Substitutions in a nanobody against a Deinococcus NIPSNAP family protein

The starting design is a nanobody (VHH) of 115 residues, modelled against a NIPSNAP family protein from Deinococcus. Residues are numbered sequentially along each chain, not by an antibody scheme.

Target sequence: MFYEFRRYTTRPGQRDAWVQVMQGEILPYQTAQGMTYVASFTDDTDPDTYYWIRRFDSEAQRQELYAAVYDTDTWHALLARHGHLLAAEPHVTRLVPTAHSPLL

Starting design: QVQLQESGGGLVQAGGSLRLSCAVSGITVSKLYVYWYRQAPGKQRELVAIIRRDGSTDYADSAKGRFTISRDNTKNTVYLQMDNLKPEDTAVYYCNAHRIDFAYWGQGTQVTVSS

In silico complex, binder last:
Amino acid sequence: MFYEFRRYTTRPGQRDAWVQVMQGEILPYQTAQGMTYVASFTDDTDPDTYYWIRRFDSEAQRQELYAAVYDTDTWHALLARHGHLLAAEPHVTRLVPTAHSPLL
Amino acid sequence: QVQLQESGGGLVQAGGSLRLSCAVSGITVSKLYVYWYRQAPGKQRELVAIIRRDGSTDYADSAKGRFTISRDNTKNTVYLQMDNLKPEDTAVYYCNAHRIDFAYWGQGTQVTVSS
Repeated sequence: MFYEFRRYTTRPGQRDAWVQVMQGEILPYQTAQGMTYVASFTDDTDPDTYYWIRRFDSEAQRQELYAAVYDTDTWHALLARHGHLLAAEPHVTRLVPTAHSPLL
Repeated sequence: QVQLQESGGGLVQAGGSLRLSCAVSGITVSKLYVYWYRQAPGKQRELVAIIRRDGSTDYADSAKGRFTISRDNTKNTVYLQMDNLKPEDTAVYYCNAHRIDFAYWGQGTQVTVSS
């Protein structure tokens, strides 16, 4: 079991639009395919930075869910409509909780 | 850094052919969905062709039977072969590549088809 902590950089002025795309289209699509959504955040000082977290039970599950979500015409149509909101490739950090972390 | 570089545009007479290239650097091209789009002056950008990671392809109706998208993994390049060109094919052609949750764009290459 591990978490993906994901940092996105939006183009200037586009973060609110990206939040709406995440809430209205991307998160519903990904959770319908079986991905586990944990939380999302905006950076409190950098107006162009968005964060979110998802959880996987194993590397095997992650590979299966990645294929089900991303290797599809549905995903690529969604990215074609909204990908212009992002300025850079997202930075992804894989995390394992510590023994006393409230997110286990 | 992933980068896309288009080439092969130019001026051609109606009925002629051009081959556009999209050279990819920073990632193996077989890990990408790659698209050709075009945009004529005063019109919306429109999809022309798709090549998926597995090599399967799809085409807009306006391109079917005349255009062929292909990929050369050894040159890390995607091609658009355009045959039987018509004046309505005149546009800036863009290479677009999707990696997971990010899209990369080239600068575009001008194709001009004279009658």

The binder sits mainly on CDR3, residues 98 to 104, which meets the target's helical Y70, W75, H76, L79 and A80, strand residues R6 and Y8, and the loop from L86 to P90. Binder Y33 in CDR1 and R52 in CDR2 reach target D71 and D73, respectively. All structures and changes in binding here are computed, and none is measured. Each design is made from the running best and compared with it.

Introduced into the binder, Y33->L gives a lower predicted affinity. The CDR1 tyrosine hydrogen-bonds to target D71 and lies against both D71 and H76. Leucine keeps only the H76 contact, so the missing ring and hydroxyl are the likely cost. Y33 stays.

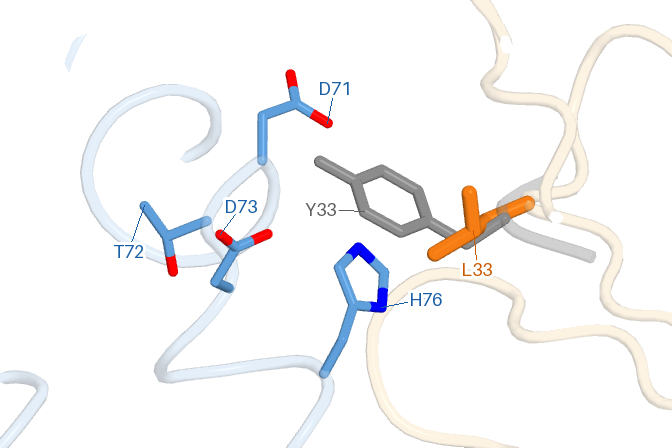
Y33->L beside target D71, T72, D73 and H76, with the old side chain gray, the new one orange and target residues blue. Throughout, dashed lines are the polar contacts of just the one model drawn; the description keeps to bonds found in a majority of the models.

The model says D54->S weakens the interface. Neither residue at this CDR2 position makes lasting contact with the target, so the contacts do not explain the loss. D54 stays.

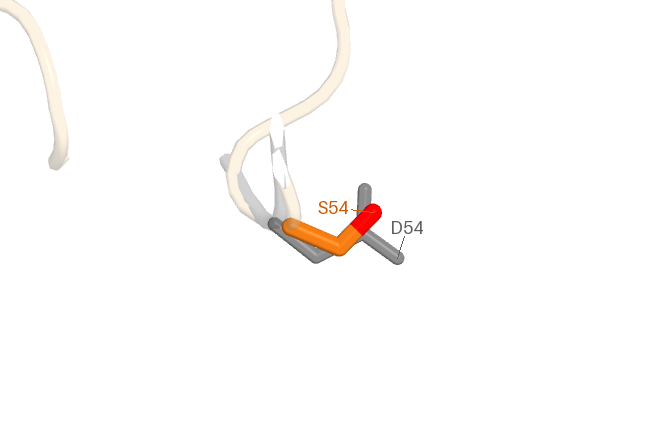
D54->S, with no target residue near enough to draw.

Next is H98->L. Predicted verdict: a large loss. The CDR3 histidine hydrogen-bonds to target H76 and rests against H76, L79 and A80. With leucine, the model finds no reliable placement for the binder. Losing a flat, polar ring may unsettle the loop against this helix, and the substitution is dropped.

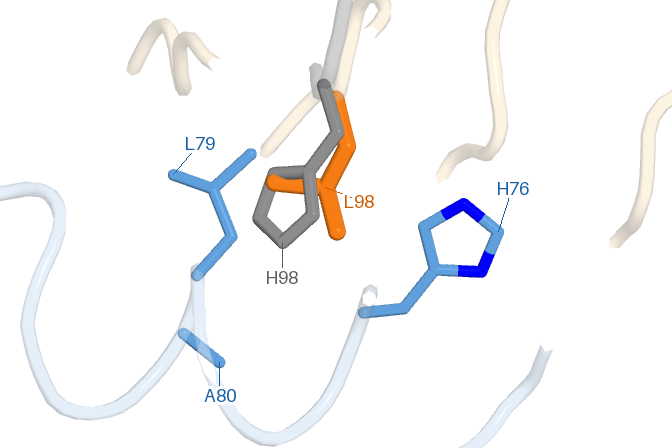
H98->L beside target H76, L79 and A80.

Where Y33->H is made, predicted affinity is roughly preserved. Histidine gives up the contacts with target D71 but stays against H76 and hydrogen-bonds to it. One polar aromatic ring seems able to stand in for another. With no clear gain, the running best keeps tyrosine.

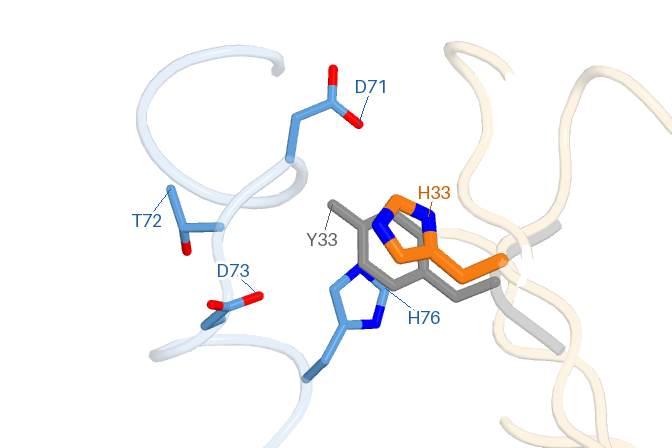
Y33->H beside target D71, T72, D73 and H76.

Predicted binding after R52->W is much weaker. The CDR2 arginine forms a salt bridge with target D73, which bulky, neutral tryptophan cannot replace. The modelled complex becomes uncertain, so lost charge and added bulk are both possible causes. R52 stays.

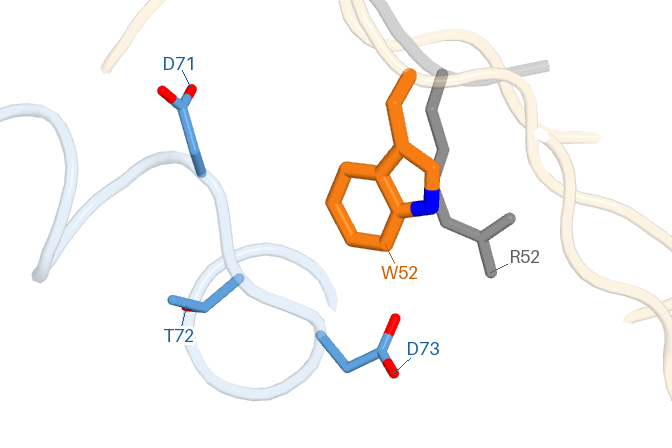
R52->W beside target D71, T72 and D73.

With Y35->D in the binder, computed affinity is compromised. The tyrosine only grazes target H76, whereas aspartate contacts it and adds a hydrogen bond. Meanwhile, binder Y33 moves its hydrogen bonding from target D71 to D73, and binder H98 loses target A80. The new bond may not pay for disturbing these neighbours, and Y35 stays.

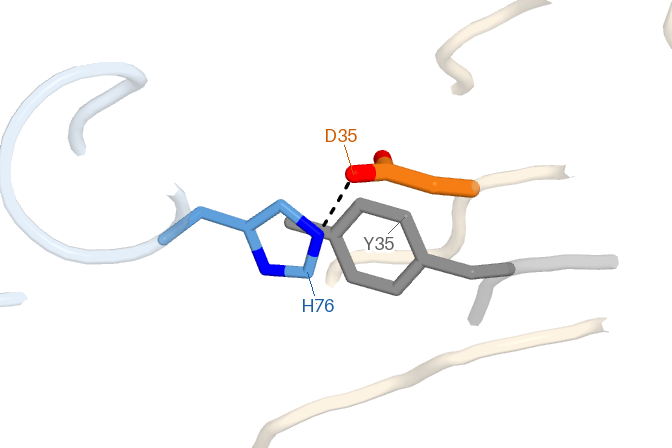
Y35->D beside target H76.

The model says F102->A greatly weakens the interface. This CDR3 phenylalanine lies along the target loop from L86 to P90. A methyl group cannot cover that surface, and no dependable binding arrangement emerges, suggesting that the ring is an anchor. F102 stays.

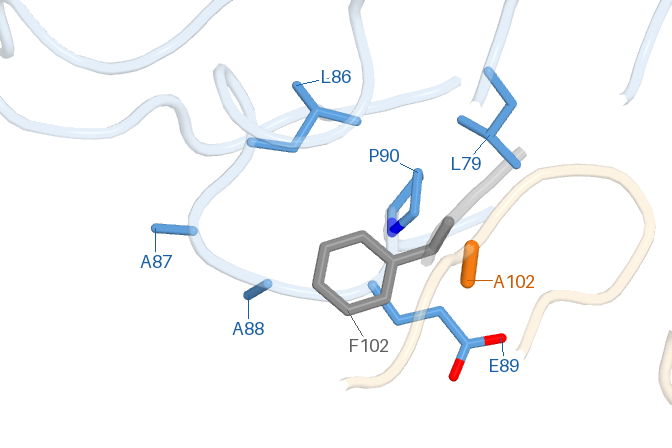
F102->A laid onto the earlier design's pose, beside target L79 and L86 to P90.

Next is I100->R. Predicted verdict: a gain. The CDR3 isoleucine touches target Y70, and its backbone hydrogen-bonds to target W75. Arginine keeps both and also reaches target Y66. Its long chain and flat, charged tip suit aromatic neighbours, which plausibly outweighs sitting near the like-charged target R62. This design becomes the running best.

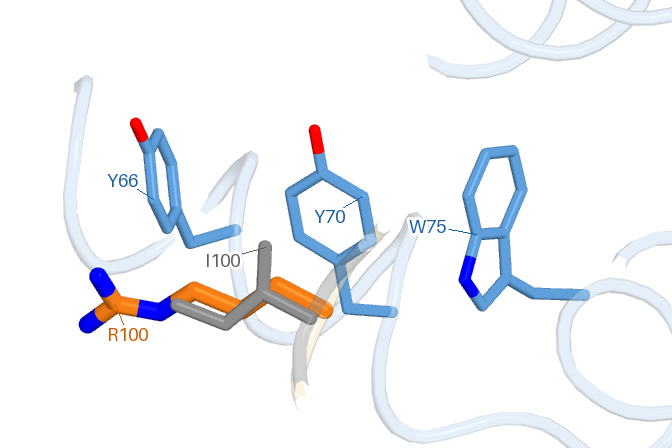
I100->R beside target Y66, Y70 and W75.

Where H98->F is made, predicted affinity slips. Phenylalanine still meets target H76, L79 and A80 but cannot hydrogen-bond to H76, which binder Y35 now does. Binder R99 loses its salt bridge to target E89, and binder D101 trades its packing on target Y8 and W75 for Y70. Taken with leucine, this suggests that a ring preserves the placement while histidine's polarity improves it. H98 stays.

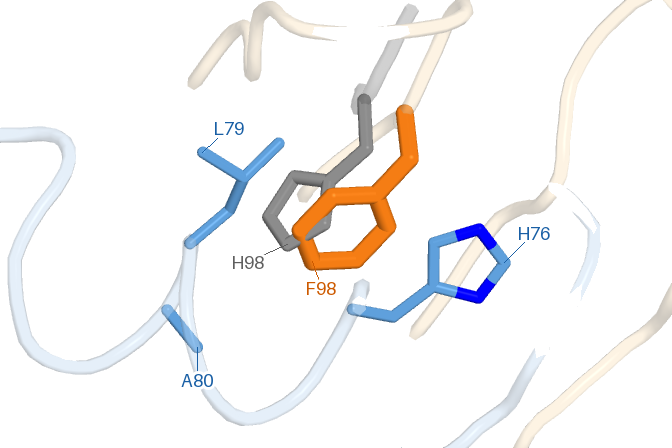
H98->F beside target H76, L79 and A80.

Predicted binding after F102->Y is about the same. Tyrosine covers the same target loop and adds a hydrogen bond to the backbone of target A87. The ring appears to do the work, with little net return from the hydroxyl. The running best keeps F102.

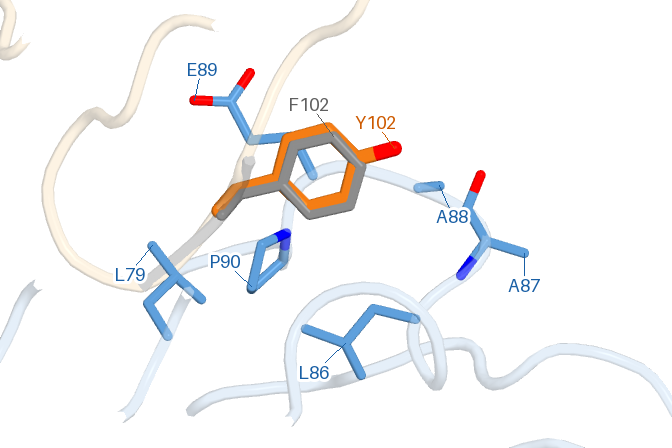
F102->Y beside target L79 and L86 to P90.

Introduced into the binder, D101->Y sharply lowers predicted affinity. The CDR3 aspartate forms a salt bridge with target R6 and a hydrogen bond with target Y8. Tyrosine touches target R6, Y70, W75 and P90 but makes neither polar interaction. Bulk seems a poor replacement for a matched charge, and D101 stays.

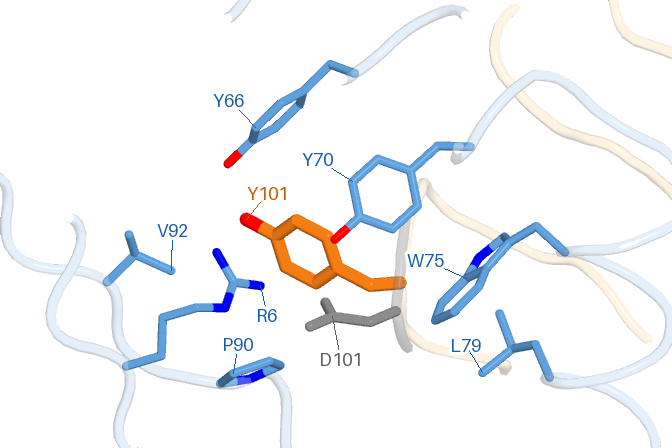
D101->Y beside target R6, Y66, Y70, W75 and P90.

The model says Y33->M weakens the interface considerably. Methionine touches target D71 and H76 but loses the hydrogen bond to D71, and a new bond from binder Y35 to target H76 does not rescue it. Like leucine, it lacks both a ring and a hydrogen-bond donor, though the contacts do not show why this loss is so large. Y33 stays.

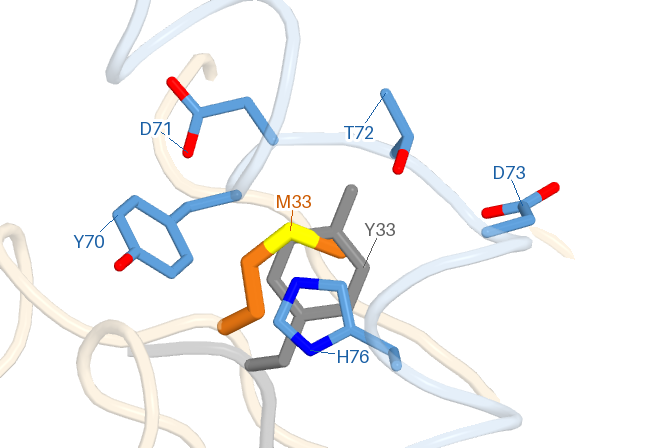
Y33->M beside target Y70, D71, T72, D73 and H76.

Next is A103->Q. Predicted verdict: a gain. The CDR3 alanine touches target L79, and glutamine extends along the helix to G83 as well. Glycine has no side chain, so it may leave room that the longer residue fills. The gain comes even though binder R99 loses its salt bridge to target E89. This design becomes the running best, carrying R100 and Q103.

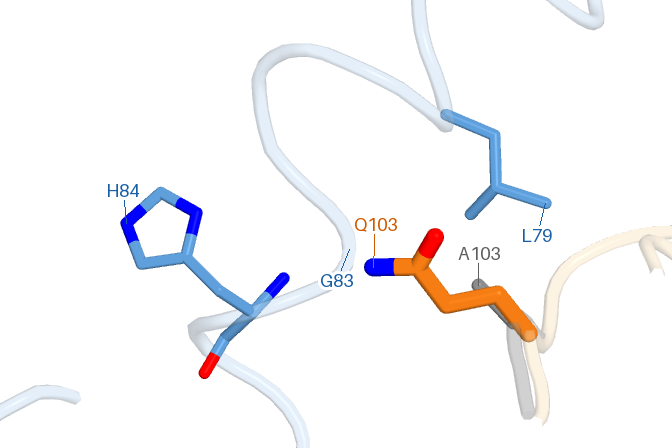
A103->Q beside target L79, G83 and H84.

Where D101->A is made, predicted affinity falls. Alanine only brushes the surrounding target residues, with no salt bridge to R6 or hydrogen bond to Y8. Since a small side chain also loses ground, crowding alone is unlikely to explain the tyrosine result. D101 stays.

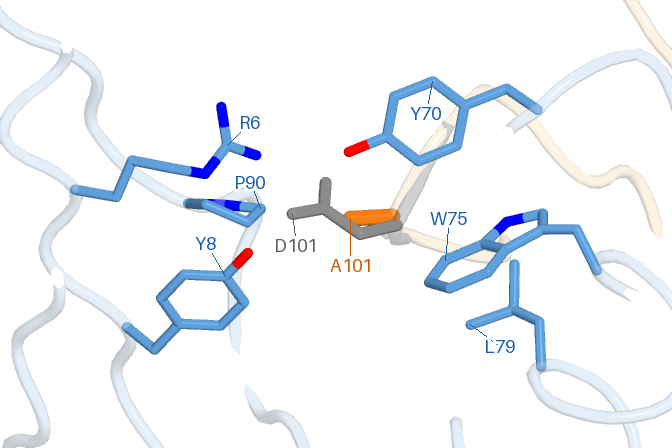
D101->A beside target R6, Y8, Y70, W75, L79 and P90.

Predicted binding after D101->V is weaker. Valine rests against target Y70, W75 and P90 but leaves R6 and Y8 without their polar partner. Binder R99 regains its salt bridge, while binder R100 loses target Y70 and binder F102 loses target P90. A side chain near aspartate's size still falls short, which points to the carboxylate. D101 stays.

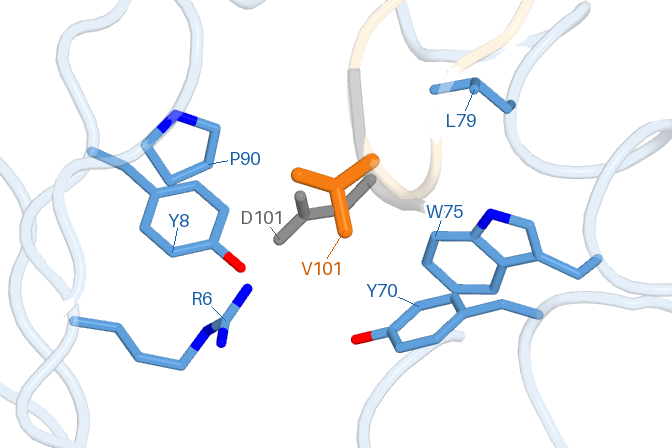
D101->V beside target R6, Y8, Y70, W75, L79 and P90.

With F102->V in the binder, computed affinity is severely compromised. Of the target loop, valine touches only E89, and the binder shifts position. Binder D101 loses target Y8, while binder R100 forms a salt bridge with target D71. As with alanine, a small aliphatic group seems unable to hold CDR3 in place. F102 stays.

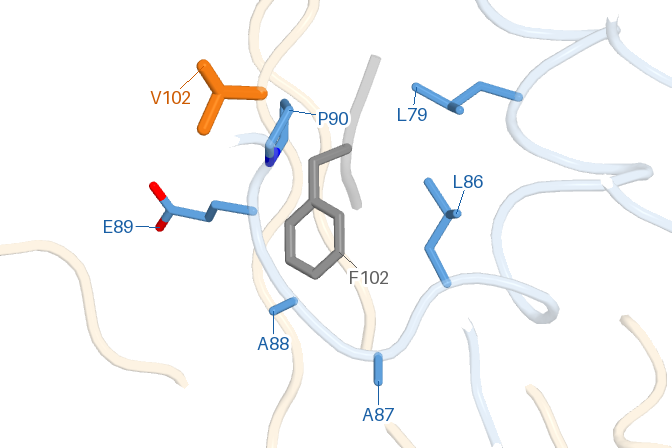
F102->V beside target L79 and L86 to P90.

The model says Y33->W strengthens the interface. Tryptophan gives up the hydrogen bond to target D71, but spreads across target D71, T72, D73 and H76 and hydrogen-bonds to H76. It appears to combine the polar contact seen with histidine and a broader aromatic face. This design becomes the running best.

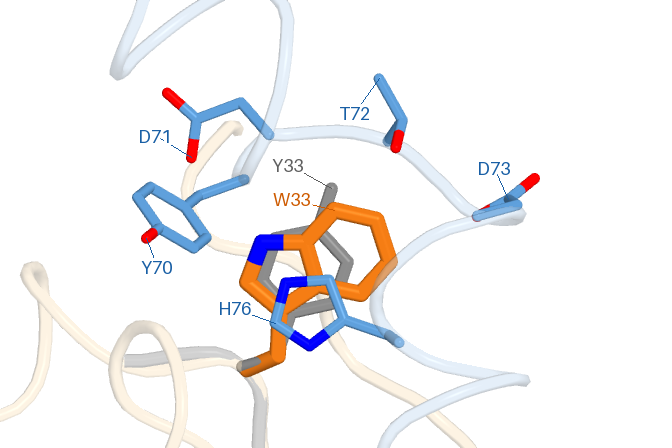
Y33->W beside target Y70, D71, T72, D73 and H76.

The best design overall carries Y33->W, I100->R and A103->Q. It is predicted to bind far better than the start, with a confidently modelled interface. In this complex, binder R53 also forms a salt bridge with target D71, binder Y104 keeps its hydrogen bond to target E89, and binder Q103 rests mainly against target G83.

Final design: QVQLQESGGGLVQAGGSLRLSCAVSGITVSKLWVYWYRQAPGKQRELVAIIRRDGSTDYADSAKGRFTISRDNTKNTVYLQMDNLKPEDTAVYYCNAHRRDFQYWGQGTQVTVSS

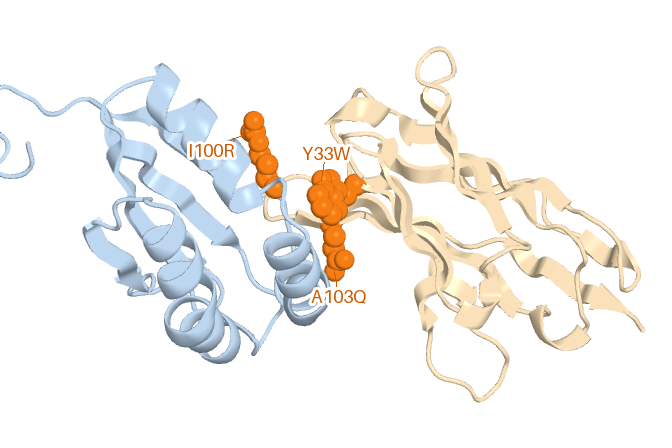
The whole final complex, with the target pale blue, the binder pale orange and the side chains that differ from the start as orange spheres.

Against this target, the predictions favor a CDR3 with histidine at 98 against target H76, aspartate at 101 facing target R6 and Y8, and phenylalanine or tyrosine at 102 along the target's L86 to P90 loop. Around that core, they favor longer reach, with binder arginine at 100 toward target Y66 and Y70 and glutamine at 103 toward target G83. Binder position 33 prefers an aromatic ring that can hydrogen-bond, tryptophan being the best tried, and position 52 does well with arginine opposite target D73.

The predictions disfavor aliphatic side chains at binder positions 33 and 102, nonpolar replacements for H98, removal of the charge at 101, and tryptophan at 52. They also favor leaving binder Y35 and D54 as they are, although both make little or no direct contact in the starting design.